The starting design is a 70-residue minibinder whose three helices lie against a mostly helical face of its target, a putative hemerythrin-like metal-binding domain-containing protein from Terasakiella.

Target sequence: MIEISWAYKKHSVGNDKLDEQHKMLLNLINQLFVQSSVLVNPEHDKGYGFILDALMKYVDGHLAYEESLLEQIGYADLDNHKIAHQKFLDKVQSLSLESADEGLKKDLVHFLMNWWENHIMTEDMKYKPFVEALSN

Starting binder: MTEEEDEERFRRKQRIFREAFSVLLDPEGDPDEKVRGFIRLMEELFADEDPSSVIVADFLEDLRAVLARR

Structure prediction before any mutation:
């Protein structure tokens, strides 16, 4: 695994606020990856835990913002989008309960990296035509 | 905003995060100054976000509370 790079043509959903939130999420995930890659050390464990807490708080806010925006514009596939978000949250909770050691931390980090980039490029991209006009 | 400006905003966040953790994890620095420096960099990180956003306000408040317990 390597850190995620943001590429406008690959990742933009055409809305400035959503794009900035997605950039922040990907940066937080990258920091979690960096902290999970260091040797076990009490200070680095505090860094990892801190970033994970920060990431999940930001995720909760972002999902609420995104779902509210999609609801306001009447996005037809919103229910399925919410289901994808809930499955993500359930999986993170499951992996977090198991992540007491370095191997399980890597599982959570790999899931976050793969899930978020893929979700942006697939499920979020479906709403792009409907949110592009909002930032103009 | 151009494609290059958009991508630079991501790289700027990346650099700020790297600097913030370099400051926080420095074994030499004064603990209070390291925490204060880290918080300042996190505030800079969110400077481009909507300042009225509940996400930003809650995140920064929780961050300060967590770090103040050190």
């Amino acid at each position: 695994m390597i850190e995620i790079s943001w590429a406008y043509k690959k990742h933009s959903v055409g809305n400035d606020k959503l794009d900035e939130q997605h950039k922040m999420l990907l940066n937080l995930i990258n920091q979690l990856f960096v902290q999970s890659s260091v040797l076990v050390n009490p200070e680095h464990d505090k860094g990892y835990g801190f970033i994970l807490d920060a990431l999940m708080k930001y995720v909760d806010g972002h999902l609420a913002y995104e779902e509210s925006l999609l609801e306001q514009i009447g996005y037809a596939d919103l229910d399925n989008h919410k289901i994808a978000h809930q499955k993500f949250l359930d999986k993170v909770q499951s992996l977090s309960l198991e992540s007491a050691d370095e191997g399980l931390k890597k599982d959570l980090v790999h899931f976050l990296m793969n899930w978020w980039e893929n979700h942006i490029m697939t499920e979020d991209m479906k709403y792009k035509p409907f949110v592009e006009a909002l930032s103009n | 905003m151009t494609e290059e400006e958009d991508e630079e905003r991501f790289r700027r966040k990346q650099r700020i995060f790297r600097e913030a953790f370099s400051v926080l994890l420095d074994p030499e620095g004064d603990p209070d100054e390291k925490v204060r420096g880290f918080i300042r960099l996190m505030e800079e990180l969110f400077a481009d976000e909507d300042p009225s956003s509940v996400i930003v306000a809650d995140f920064l408040e929780d961050l300060r509370a967590v770090l103040a317990r050190r």

The binder's first helix runs from the target's N-terminal segment, around W6 and Y8, along the helix bearing E20, M24 and N27. Its second helix reaches target M24 and F50, and its third covers the stretch from target F50 to G61. All structures here are models, and every effect on binding is computed from them rather than measured. Each mutant is built on the best design so far, called the template, and compared with it.

The swap F10→Y, in the binder's first helix, is expected to help. Phenylalanine rests against target S5, W6, K23, L26 and N27, with a backbone hydrogen bond to N27. Tyrosine keeps a ring against W6 and K23 and hydrogen-bonds to N27 through its side chain, which may better suit this partly polar site. Y10 enters the template.

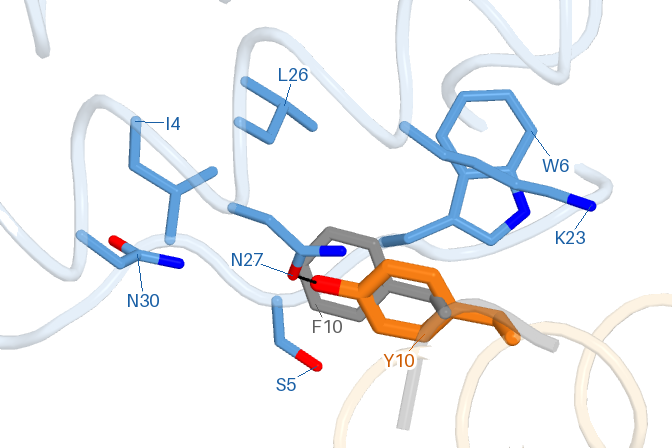
F10→Y is shown with the old side chain in gray, the new one in orange, and target residues, including W6, K23 and N27, in blue. Here and below, any dashes link polar atoms that lie close in one sampled model; the description keeps to bonds found in a majority of the models.

In the second helix, F46→P is expected to hurt badly. The phenylalanine lies against target M24, whereas proline finds no lasting partner. Proline also lacks the amide hydrogen that a helix uses, so the cost may combine lost hydrophobic contact with a disturbed backbone. The template keeps F46.

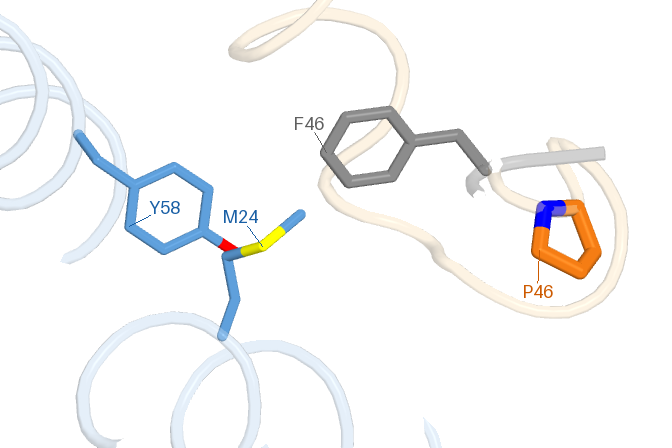
F46→P appears beside target M24 and Y58.

K13→R, in the first helix, is expected to hurt. Both side chains form a salt bridge with target E20. Binder R9 stops resting against that glutamate, but contacts are gained elsewhere, and no clear explanation emerges. Lysine stays.

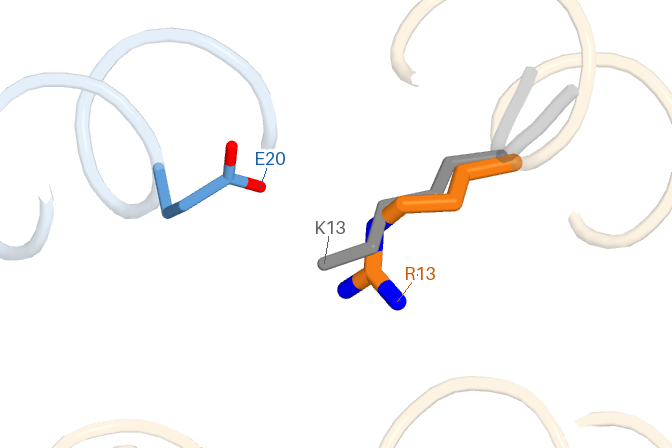
K13→R is shown with target E20.

Together, F17→L in the first helix and D62→E in the third are expected to help. Leucine meets the same target residues as phenylalanine (M24, N27, L28 and Q31) with less bulk, and binder F21 now reaches L28. The longer glutamate forms a salt bridge with target K57, which the template's aspartate only leans against. Either swap could supply the gain, and both are carried forward.

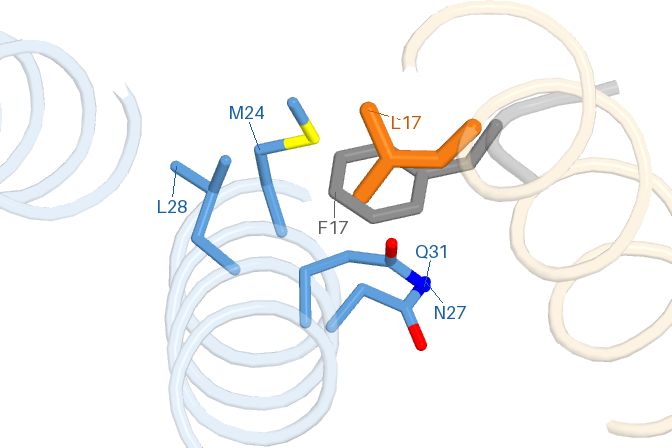
F17→L sits among target M24, N27, L28 and Q31.

A mutant pairing R9→K in the first helix with E49→Y in the loop after the second is expected to hurt greatly. Lysine preserves arginine's salt bridge to target E20 but not its close packing there. Tyrosine removes a negative charge from beside E20 and makes no stable contact of its own. The loss cannot be divided between the swaps, and neither is kept.

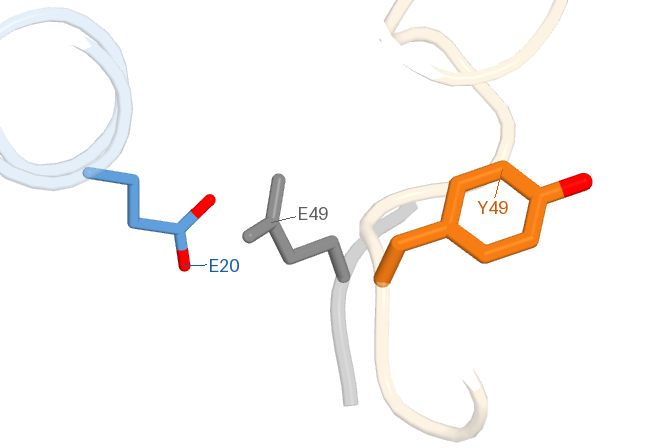
E49→Y is drawn near target E20.

On the third helix, I55→L is expected to help. Both isomers sit against target Q21, Y58, G61 and H62, so the contacts do not account for the difference. Leucine branches farther from the backbone and generally suits a helix better, which is a plausible reason. The template takes L55.

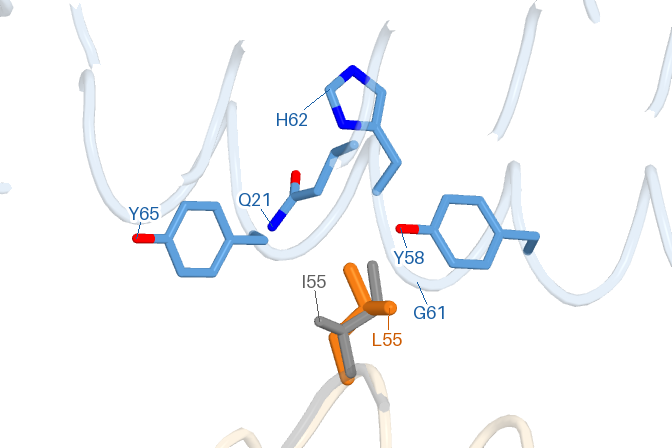
I55→L faces target Q21, Y58, G61, H62 and Y65.

Making the neighboring first-helix swaps K13→S and Q14→S is expected to hurt. Position 13 gives up its salt bridge to target E20 and only grazes N27. Serine at 14 still hydrogen-bonds to target N27 but no longer lies against it, and binder Y10 loses its hydrogen bond to that residue. Shorter reach at either position could be responsible. The template is unchanged.

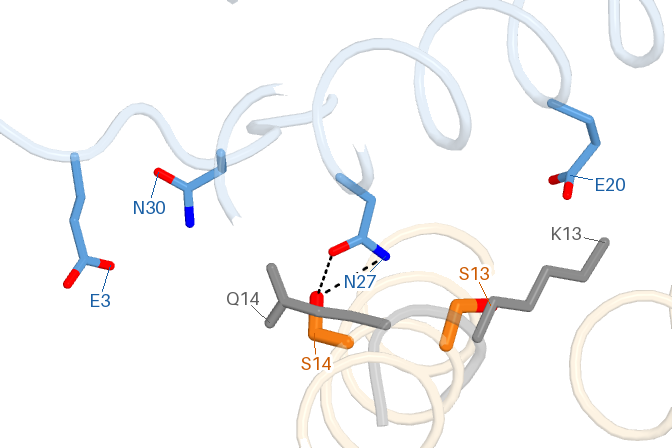
K13→S and Q14→S are shown with target E3, E20, N27 and N30.

The loop swap E49→L is expected to hurt severely. On paper the exchange looks attractive, since a glutamate close to the like-charged target E20 becomes a neutral side chain that touches it. Elsewhere, however, binder R9, L17 and L55 lose their packing against target E20, M24 and H62, respectively. The loop residue may influence how the surrounding helices settle. E49 remains.

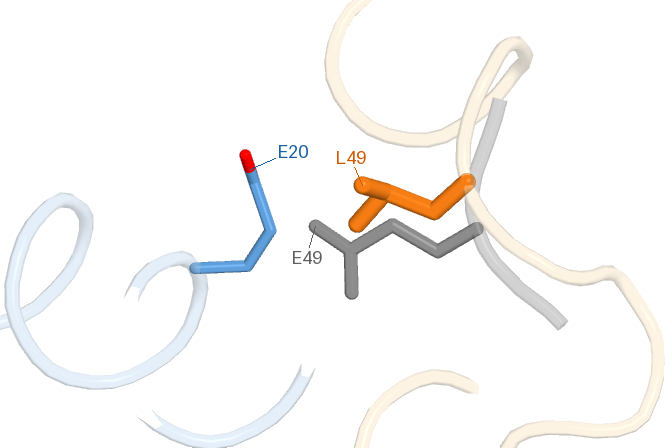
E49→L appears next to target E20.

Combining M42→F in the second helix with D50→P in the following loop is expected to hurt a great deal. Phenylalanine presses against target M24, which methionine only brushes, while proline gives up the aspartate's salt bridge to target K17. The lost charge pair, a stiffer loop or crowding by the ring could each contribute. Both swaps are dropped.

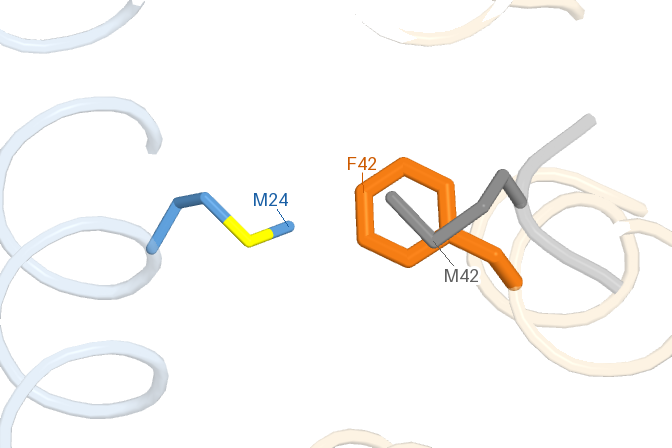
M42→F is shown with target M24.

On its own, K13→S is expected to hurt. The salt bridge to target E20 again disappears, leaving a glancing contact with N27, and binder Y10 and Q14 lose their hydrogen bonds to that asparagine. Since arginine also falls short here, the position seems to favor lysine's shape as well as its charge. The template retains K13.

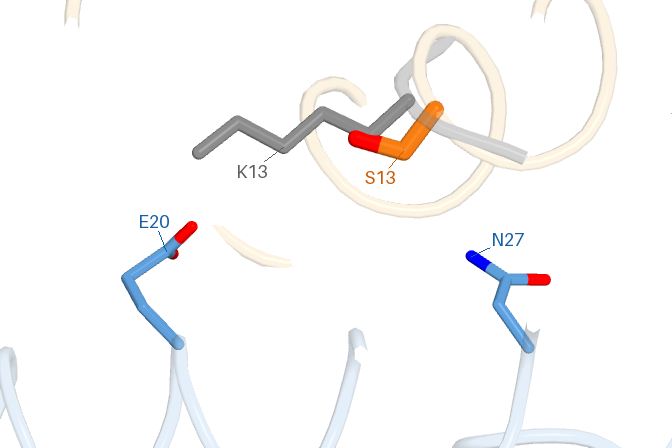
K13→S is drawn with target E20 and N27.

The mutant carrying Q14→S and the loop swap P51→G is expected to hurt. Serine once more keeps a hydrogen bond to target N27 without glutamine's packing, and the salt bridge from binder R18 to target E3 is lost. Neither residue at 51 holds a contact with the target, but glycine could loosen the loop, so the serine cannot take sole blame. Neither swap goes forward.

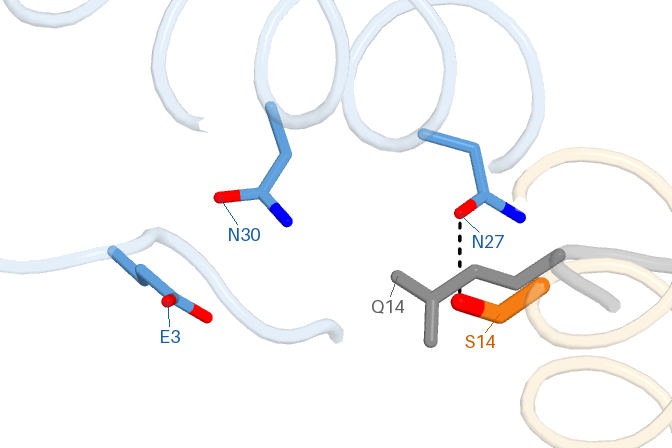
Q14→S appears with target E3, N27 and N30.

V23→I, in the first helix, is expected to make little difference. Neither valine nor isoleucine engages the target consistently, so the added carbon probably has nothing at the interface to act on. The template keeps valine.

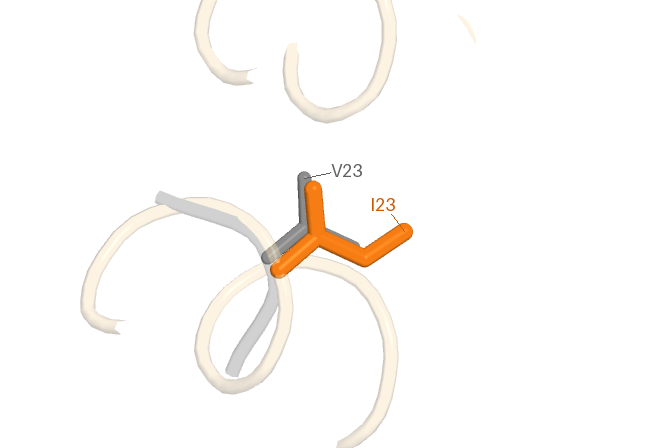
V23→I is shown with no target residue near enough to draw.

Swapping L17→N is expected to hurt. Leucine spans target M24, N27, L28 and Q31, whereas asparagine touches only N27 and hydrogen-bonds to its backbone. The new bond apparently does not repay the loss of nonpolar contact with M24 and L28, although the two side chains are similar in shape. Leucine is retained.

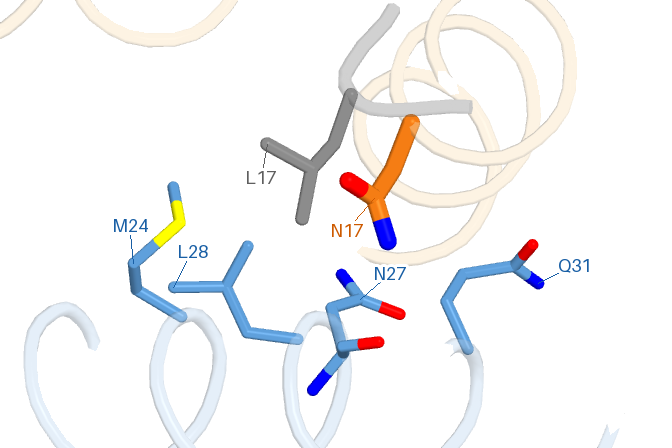
L17→N lies near target M24, N27, L28 and Q31.

With Q14→L, the change is expected to hurt sharply. Glutamine both lies against target N27 and hydrogen-bonds to it. Leucine's side chain cannot form that bond and hardly reaches the residue, while binder L17 loses contact with target L28. Read alongside the serine mutants, this suggests that the site favors a polar group on a fairly long arm. Q14 stays.

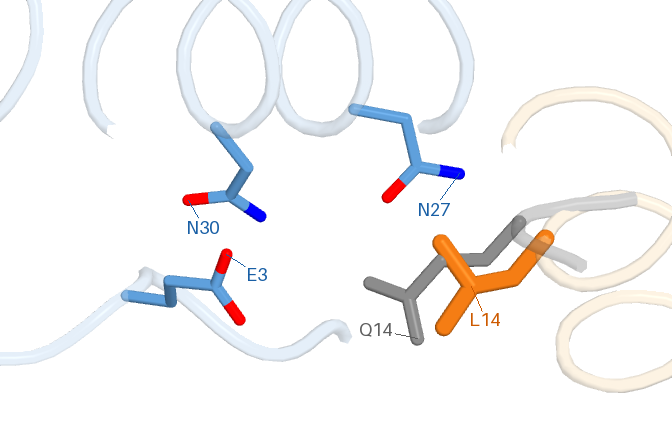
Q14→L is drawn beside target E3, N27 and N30.

In the third helix, L63→M is expected neither to help nor to hurt appreciably. Methionine preserves leucine's contacts with target F50 and A54 and extends to K57. Either hydrophobic chain seems adequate for this patch, and the template is left as it is.

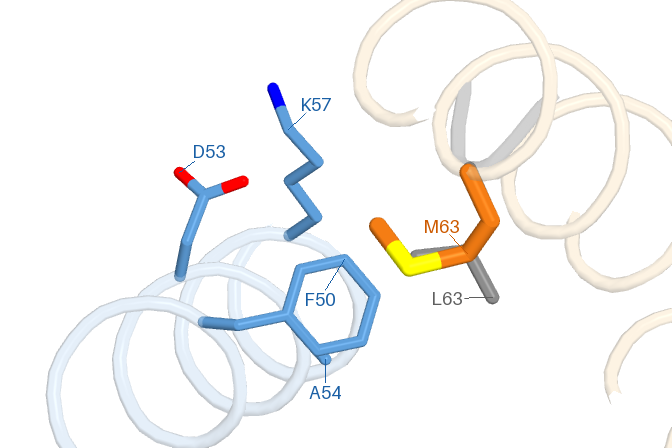
L63→M faces target F50, D53, A54 and K57.

The second-helix swap F38→L is expected to hurt heavily. Phenylalanine meets the ring of target F50, while leucine has no sustained contact with the target. Contacts also shift along the first helix, where binder Y10 loses its hydrogen bond to target N27. The reach of the aromatic ring, beyond simple hydrophobicity, probably helps seat the binder. F38 is kept.

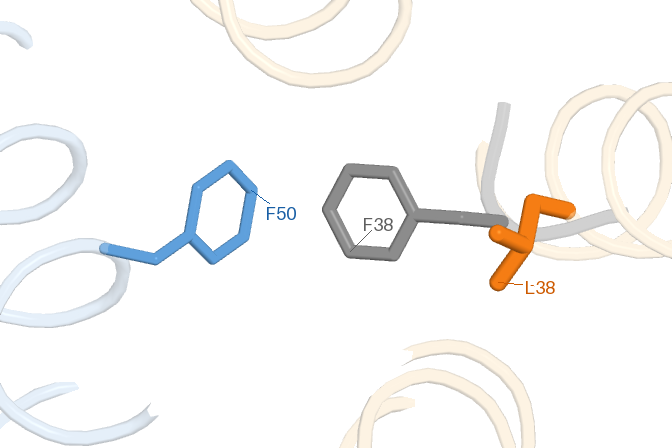
F38→L is shown with target F50.

L17→M is expected to hurt. Methionine still touches target M24, L28 and Q31 but lets go of N27, and binder Q14 loses its hydrogen bond to that asparagine. A compact, branched hydrophobe may fill this site better than either a flexible chain or a polar amide. The template again keeps leucine.

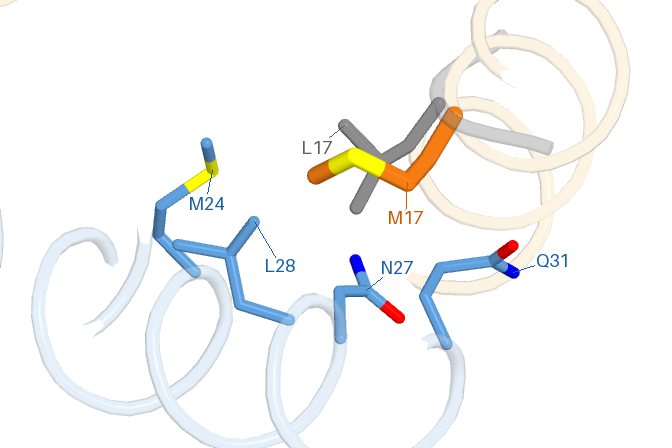
L17→M sits among target M24, N27, L28 and Q31.

In the loop, E49→P is expected to hurt. Proline removes the like-charge pairing with target E20 and forms no lasting contact. Meanwhile binder E3 loses its salt bridge to target K9, binder Q14 its hydrogen bond to N27, and binder L17 its contact with M24. Every mutant replacing E49 fares worse, perhaps because an exposed, charged residue suits this loop, though its direct contacts do not show why. The swap is not adopted.

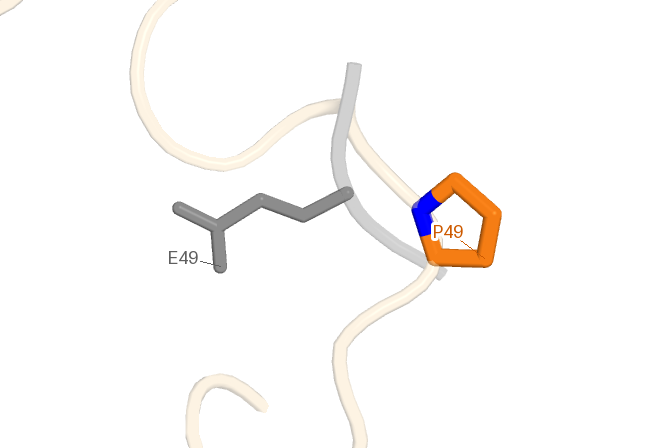
E49→P is shown with the old binder laid onto the new pose and no target residue near enough to draw.

The best design overall carries F10→Y, F17→L, I55→L and D62→E. Together these swaps are expected to help greatly relative to the start, and the interface is modelled with confidence.

Final binder: MTEEEDEERYRRKQRILREAFSVLLDPEGDPDEKVRGFIRLMEELFADEDPSSVLVADFLEELRAVLARR

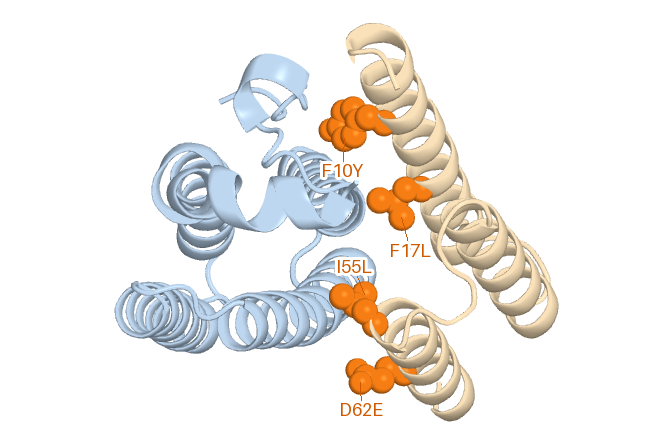
The whole final complex shows the target in pale blue and the binder in pale orange, with side chains that differ from the start as orange spheres.

Against this target, the predictions favor a binder that covers the hydrophobic surfaces around M24, F50 and Y58 with side chains of particular shapes. They favor leucine at binder position 17 against target M24 and L28, leucine at 55 against Y58 and its neighbors, and phenylalanines at 38 and 46 reaching F50 and M24. Binder position 63 accepts leucine or methionine. Around target N27, the preference is for side chains that both pack and hydrogen-bond, namely the binder's Y10 and Q14.

Among the charged positions, the predictions favor binder K13 opposite target E20. The best design also pairs binder R9 with target E20, D50 with K17 and E62 with K57, although no mutant isolates their separate worth. The swaps to avoid, as modelled, are those that remove the ring at 38 or 46, put asparagine or methionine at 17, make 14 nonpolar, or exchange lysine at 13 for arginine or serine. The predictions also favor leaving the binder's E49 in place, despite the like charge beside it.